Student: The target is a cystatin domain-containing protein from Actinopteri: MLLLFSGLCLCSIVSCQRYTSVPGSPYNISTDNKGVLKAVLHGAYSFNNQTNDAFLFKPSAIEKAERQLVKGFKYILEVDLSRTVCLKKRHKEADLANCKFQPDGLLQQTFHCDFEVWTMPWLRFMKTTYFVCSPSD

The starting nanobody, numbered sequentially, is: QVKLEESGGGLVQAGGSLRLSCAASGRTRSIAIMGWFRQTPGKERELVAAILWYFPGTHYADSVKGRFTISRDNAKSTVYLQMNSLKPEDTAVYYCAAIRIKKRETYWGPGTQVTVSS

The predicted pose of the binder on its target:
Amino acid sequence: MLLLFSGLCLCSIVSCQRYTSVPGSPYNISTDNKGVLKAVLHGAYSFNNQTNDAFLFKPSAIEKAERQLVKGFKYILEVDLSRTVCLKKRHKEADLANCKFQPDGLLQQTFHCDFEVWTMPWLRFMKTTYFVCSPSD
Amino acid sequence: QVKLEESGGGLVQAGGSLRLSCAASGRTRSIAIMGWFRQTPGKERELVAAILWYFPGTHYADSVKGRFTISRDNAKSTVYLQMNSLKPEDTAVYYCAAIRIKKRETYWGPGTQVTVSS
């Protein structure tokens, strides 16, 4: 029974199994929150680093955000990522904010994603512990 | 919306193998995870294995690691469970599951019986 905190997204698959301990319950947090925005961006970096697309993807919507007190914070995020016009091999992660979205057409693509991002700000530590995505319509 | 149909269950002697299949039809494009659960009478349904649909990634229950392998064929919208070195305790109804991210909708198949005799 050990798809505990980090497996919460997979809990839909294992919904019949309950985690044995959680330091605090997740709670809703504003999608405008500065920590949320930073965590969403980190999630996008993780997506781009682990996918083979020629272009960078960038957050196009934050649908929902929850935060959980652990050792630090765990952000549980529902985010849309959309393809940009920026080629991965010509651009760094830091350029992402300046990347424009692909126009409507053959190159337009959006993914719906769940991210889990764990941070201990006092250690300057941030890690995307998992993500799962599927294409949008 | 999404229909799941399992096949490949049956009776097998301990140490034997079975391969389960689960075909998905309907609005399957937004399915993000597929997997297998099993249930015996009087017990809660338990996860056996799961696979990410659009990205590399699998997960197995400890009780089946090294014996079971989950795989997928996206072109056929089908997930497979190869079950080797079967034990009597693997006897259960095996259910296919498919999960959309949005609304956290889970779709279940009707289940297929796997019986492992001594």

Tutor: Every structure here, and every gain, loss or tie, is estimated by computation rather than measured.

Student: Round 1 mutates the binder with R29L+S30G+I101L+R104K. In CDR1, R29 lies against target P135 and hydrogen-bonds to S136, while S30's backbone bonds to target S134. In CDR3, I101 contacts target D114, V132 and C133, and R104 grazes target S12.

Tutor: Computed binding goes up, making this the reference. The pose shifts and both hydrogen bonds disappear, but L29 keeps target P135, L101 adds target H112 and C113, and K104 forms salt bridges with target E78 and D114. Charge pairing plausibly helps, though no mutation is isolated.

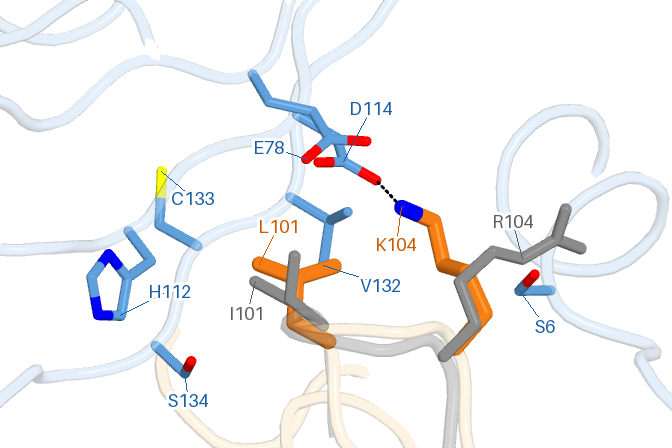
I101L+R104K near target E78, H112 and D114, with old side chains gray, new ones orange and target residues blue. Throughout, dashed lines are the polar contacts of just the one model drawn; a bond that most other predictions lack is treated as absent in the text.

Student: Round 2 is F55V, in CDR2. The ring rests on target F47, T51, F111 and C133.

Tutor: This is expected to help, and it is carried forward. V55 meets target F47, F131 and C133. The binder resettles, bringing its Y54 onto target F111 and C133 and its P56 onto target Q50. A smaller hydrophobic side chain probably lets the neighbours approach.

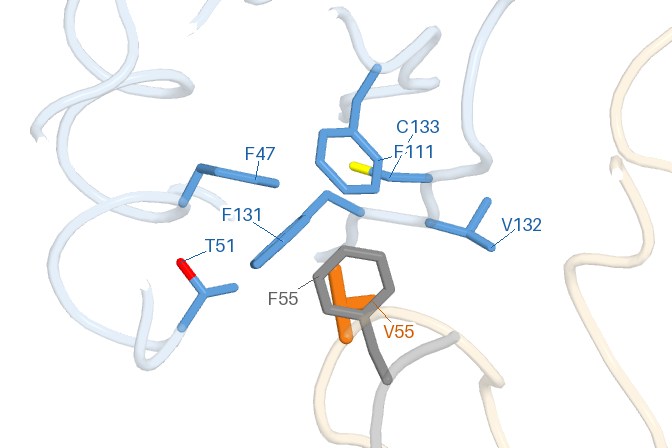
F55V among target F47, F131 and C133.

Student: Round 3 tries G30L+L52S+Y54R+K104R. G30 brushes target S134, L52 contacts target V132, Y54 covers target F111 and C133 through P135, and K104 pairs with target D114.

Tutor: Computed binding falls sharply, so the reference stays. No reliable pose emerges to explain it, though losing the tyrosine's broad packing is one suspect.

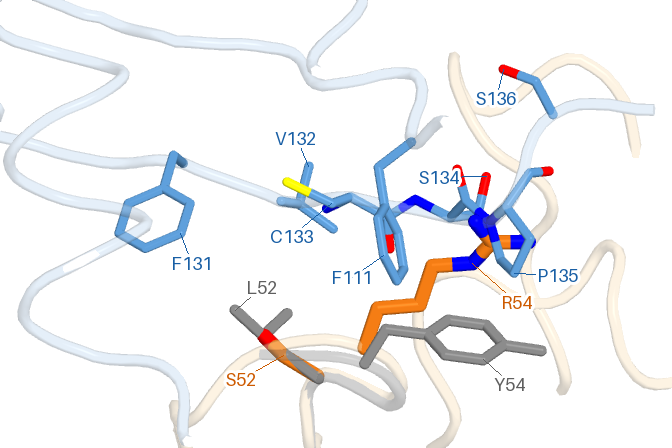
Y54R+L52S, overlaid on the earlier pose, near target F111, V132 and P135.

Student: Round 4 is V55I. What happens to a position touching target F47, F131 and C133?

Tutor: The mutation is expected to hurt and is dropped. I55 trades target C133 for T51. In the shifted pose, binder H59 gains target I13, but binder K102 leaves target H112. Even one extra carbon may disturb the fit.

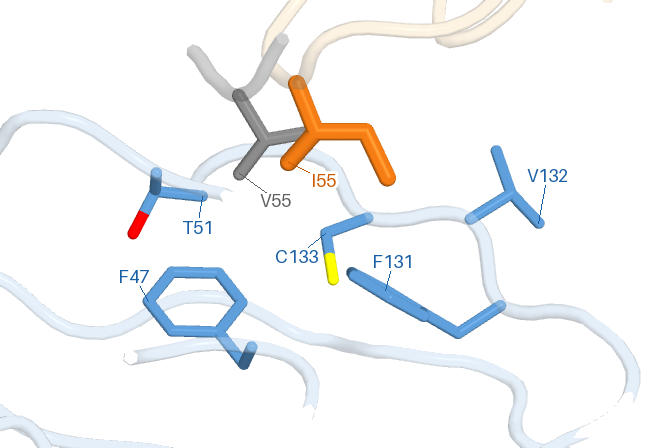
V55I beside target F47, T51 and F131.

Student: Round 5 combines W53M+I99Y, in CDR2 and CDR3. Neither old residue has a steady target contact.

Tutor: Computed binding rises, giving a new reference. M53 still makes no lasting contact, but Y99 reaches target F5, and binder K104 regains its salt bridge with target E78. Aromatic packing is a reasonable explanation, although M53 could contribute indirectly.

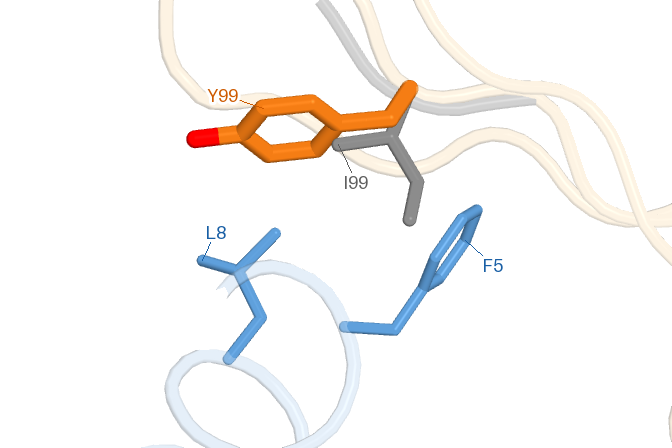
I99Y near target F5 and L8, with the old binder overlaid on the new pose.

Student: Round 6 is L52E+V55F+G57D+E105G. L52 now skims target F131 and V132, and V55 sits against target F47, T51, F131 and C133. G57 and E105 have no steady partners.

Tutor: Computed binding drops steeply, and the set is discarded. E52 meets target M1, D57 grazes target M1 and Q50, and F55 keeps valine's partners. However, binder Y54 loses target F111 and binder P56 loses target Q50. That partly undoes round 2, suggesting bulk at 55, though the new acids may also cost something.

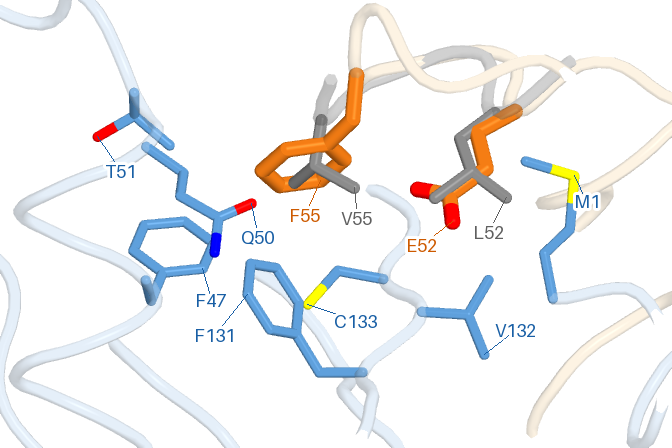
V55F+L52E near target M1, F47 and F131.

Student: Round 7 brings M34I+P56N+H59K+Y99I. M34 lightly touches target F5, P56 rests on target Q50, H59 brushes target M1 and L2, and Y99 lies against target F5.

Tutor: These are expected to hurt badly and are not kept. The pose moves, and N56 hydrogen-bonds to the backbone of target Q50, but the other new residues hold no steady contacts. The bonds apparently cannot offset the lost packing.

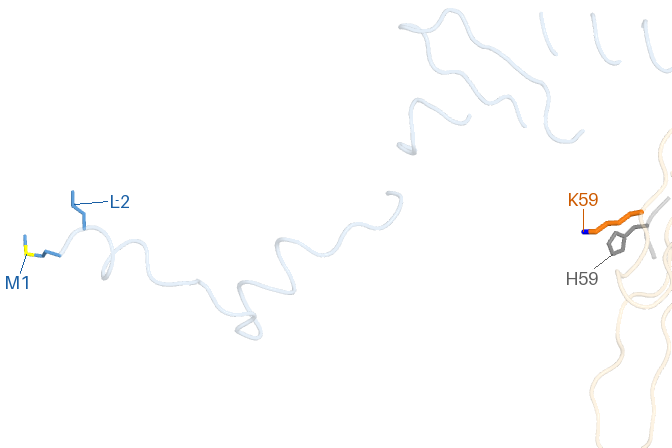
H59K near target M1 and L2.

Student: Round 8 is M34V+L52E+Y54T+T58V. M34 grazes target F5, L52 grazes target F131 and V132, Y54 covers target F111, S134 and P135, and T58 has no steady partner.

Tutor: Computed binding goes far down, leaving the reference unchanged. The complex cannot be placed with confidence, so the cause is uncertain. Y54 is again among the residues replaced.

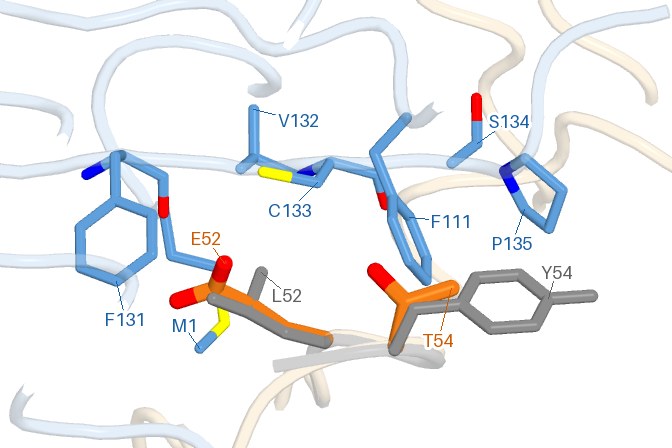
L52E+Y54T, overlaid on the earlier pose, near target F111, V132 and P135.

Student: Round 9 tests Y99L alone, replacing the ring that contacts target F5.

Tutor: Computed binding holds about level, and Y99 stays. Leucine contacts target L4 and F5, so this nonpolar patch seems not to require an aromatic partner.

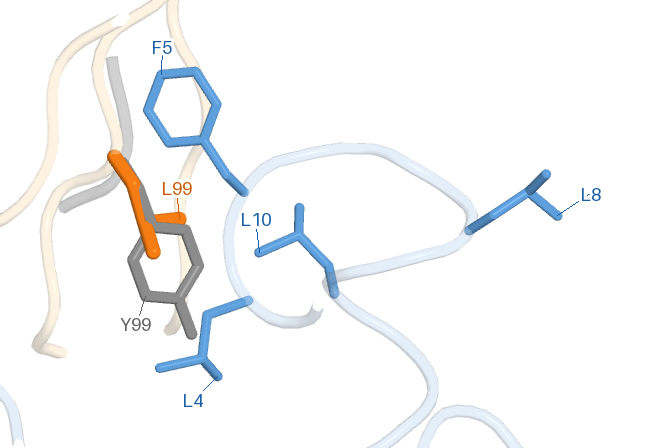
Y99L beside target L4 and F5.

Student: Round 10 is K102H, in CDR3, where lysine leans on target H112.

Tutor: Little change is predicted, so K102 remains. Histidine keeps that contact, and binder Y99 picks up target L4. Packing may matter more here than a full positive charge.

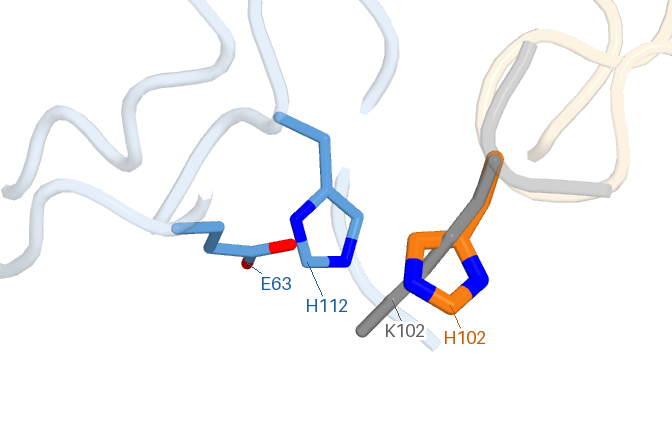
K102H near target E63 and H112.

Student: Round 11 is I33E, in CDR1. Isoleucine contacts target L4, F5 and V132.

Tutor: Computed binding is essentially unchanged, and I33 is retained. Glutamate still lies against target F5 and hydrogen-bonds to the backbone of target F5 and S6, perhaps compensating for the lost hydrophobic contacts.

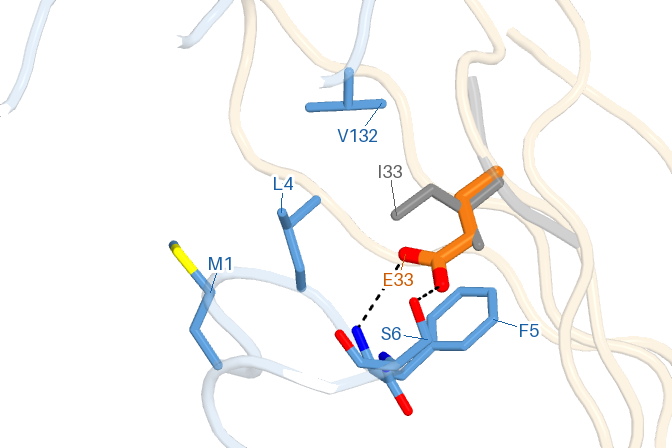
I33E among target L4, F5, S6 and V132.

Student: Round 12 tries L29S+I51S+Y54H+P56R. L29 rests on target P135, I51 has no steady partner, Y54 covers target F111, S134 and P135, and P56 meets target Q50.

Tutor: A large fall in computed binding rules this out. H54 keeps tyrosine's partners and R56 hydrogen-bonds to target Q50, but S29 only skims target P135, and the shifted pose separates binder V55 from target C133. Weaker packing is plausible, and S51 might also unsettle the nanobody's core.

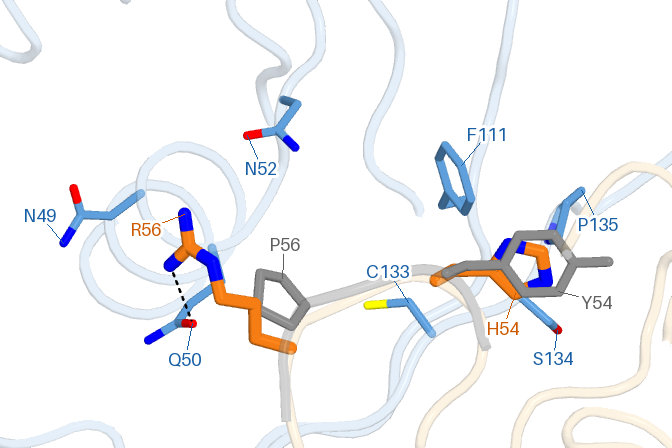
Y54H+P56R near target Q50, F111 and P135.

Student: Round 13 is M34Y+G57M+T58W+Y99M. M34 brushes target F5 and Y99 presses against it, while G57 and T58 lack steady contacts.

Tutor: The combination is expected to hurt greatly and is set aside. M57 gains target F131, but Y34 and W58 find no lasting partner and M99 only grazes target L3. Binder L29 loses target P135, and binder I33 loses target F5. The added bulk may be what shifts the pose.

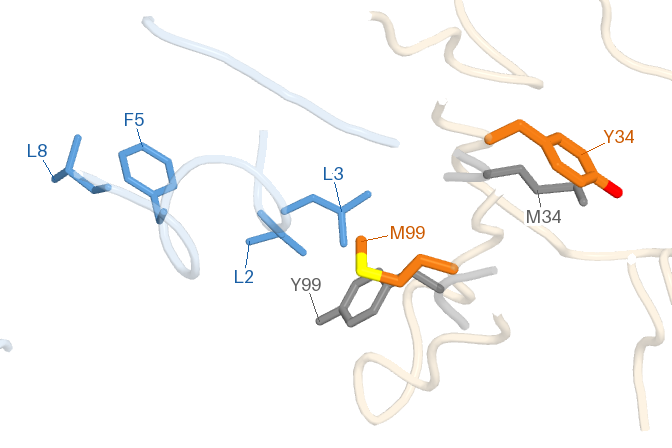
Y99M+M34Y near target L3 and F5.

Student: Round 14 is V55L+T58W+Y99K+T106W. V55 contacts target F47, T51, F131 and C133, and T58 has no steady partner. Y99 lies on target F5, which T106 just touches.

Tutor: Computed binding goes down heavily, so the reference stands. L55 trades target T51 for V132, W58 meets target L2, and W106 meets target I13, which K99 only brushes. Yet the shifted binder loses its links from I33 to target F5, Y54 to target F111 and K104 to target E78. Those probably outweigh the new contacts.

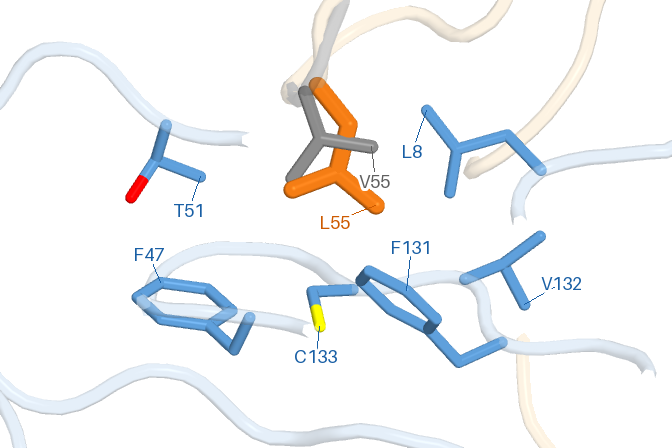
V55L near target F47, F131 and V132, with the old binder overlaid on the new pose.

Student: Round 15 pairs A32P+I51V. A32, in CDR1, skims target V132, C133 and S134, and I51 has no steady target contact.

Tutor: Computed binding declines sharply, and neither is kept. P32 settles on target V132 and S134, and binder H59 reaches target S12 and I13. But binder L101 leaves target C133, and binder K104 loses its salt bridge with target D114. Proline's rigidity may force the shift in pose, though V51 could share responsibility.

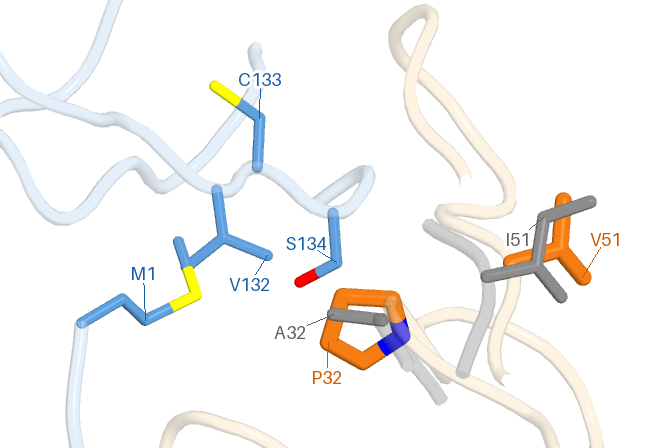
A32P+I51V near target V132, C133 and S134.

Student: Round 16 is Y54D alone, changing the residue over target F111, S134 and P135.

Tutor: This is expected to hurt severely and is rejected. No dependable pose remains. A short, charged side chain probably cannot replace a broad ring on this largely nonpolar surface, consistent with the falls in every round that replaces Y54.

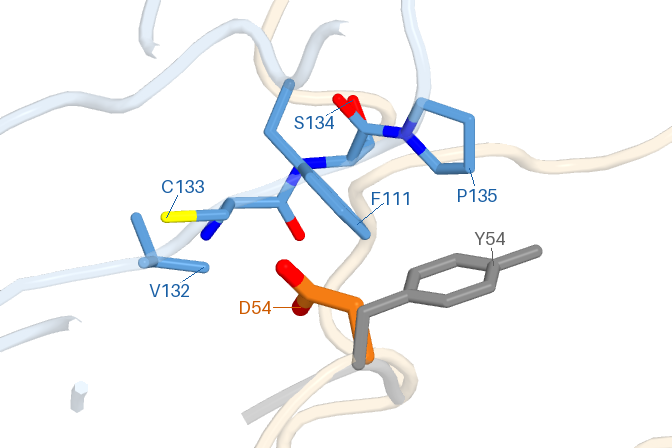
Y54D, overlaid on the earlier pose, near target F111, S134 and P135.

Student: Which design comes out best?

Tutor: The round 5 reference, carrying R29L+S30G+W53M+F55V+I99Y+I101L+R104K. Its predicted binding is far above the start's, and its interface is modelled with confidence: QVKLEESGGGLVQAGGSLRLSCAASGRTLGIAIMGWFRQTPGKERELVAAILMYVPGTHYADSVKGRFTISRDNAKSTVYLQMNSLKPEDTAVYYCAAYRLKKKETYWGPGTQVTVSS

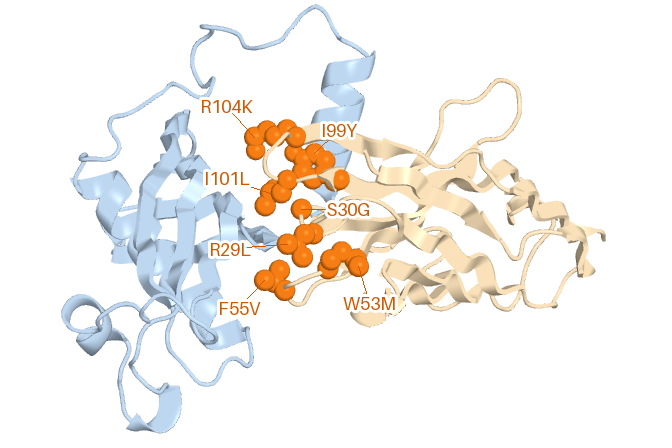
The final complex, with the target pale blue, the binder pale orange and side chains that differ from the start as orange spheres.

Student: What does this target want from a binder?

Tutor: The predictions favor tyrosine at binder 54 over target F111 and P135, and a compact valine at 55 against target F47, T51, F131 and C133. These have the clearest single-mutation support. With less direct evidence, they favor L29 on target P135, P56 on target Q50, L101 along target H112, D114, V132 and C133, and a positive K104 between target E78 and D114.

Around target F5, which binder F37 also contacts, position 99 accepts tyrosine or leucine, and 33 accepts isoleucine or glutamate. Binder 102 takes lysine or histidine against target H112.

The predictions argue against replacing Y54, enlarging V55, or adding contacts elsewhere at the expense of this packing and K104's salt bridges.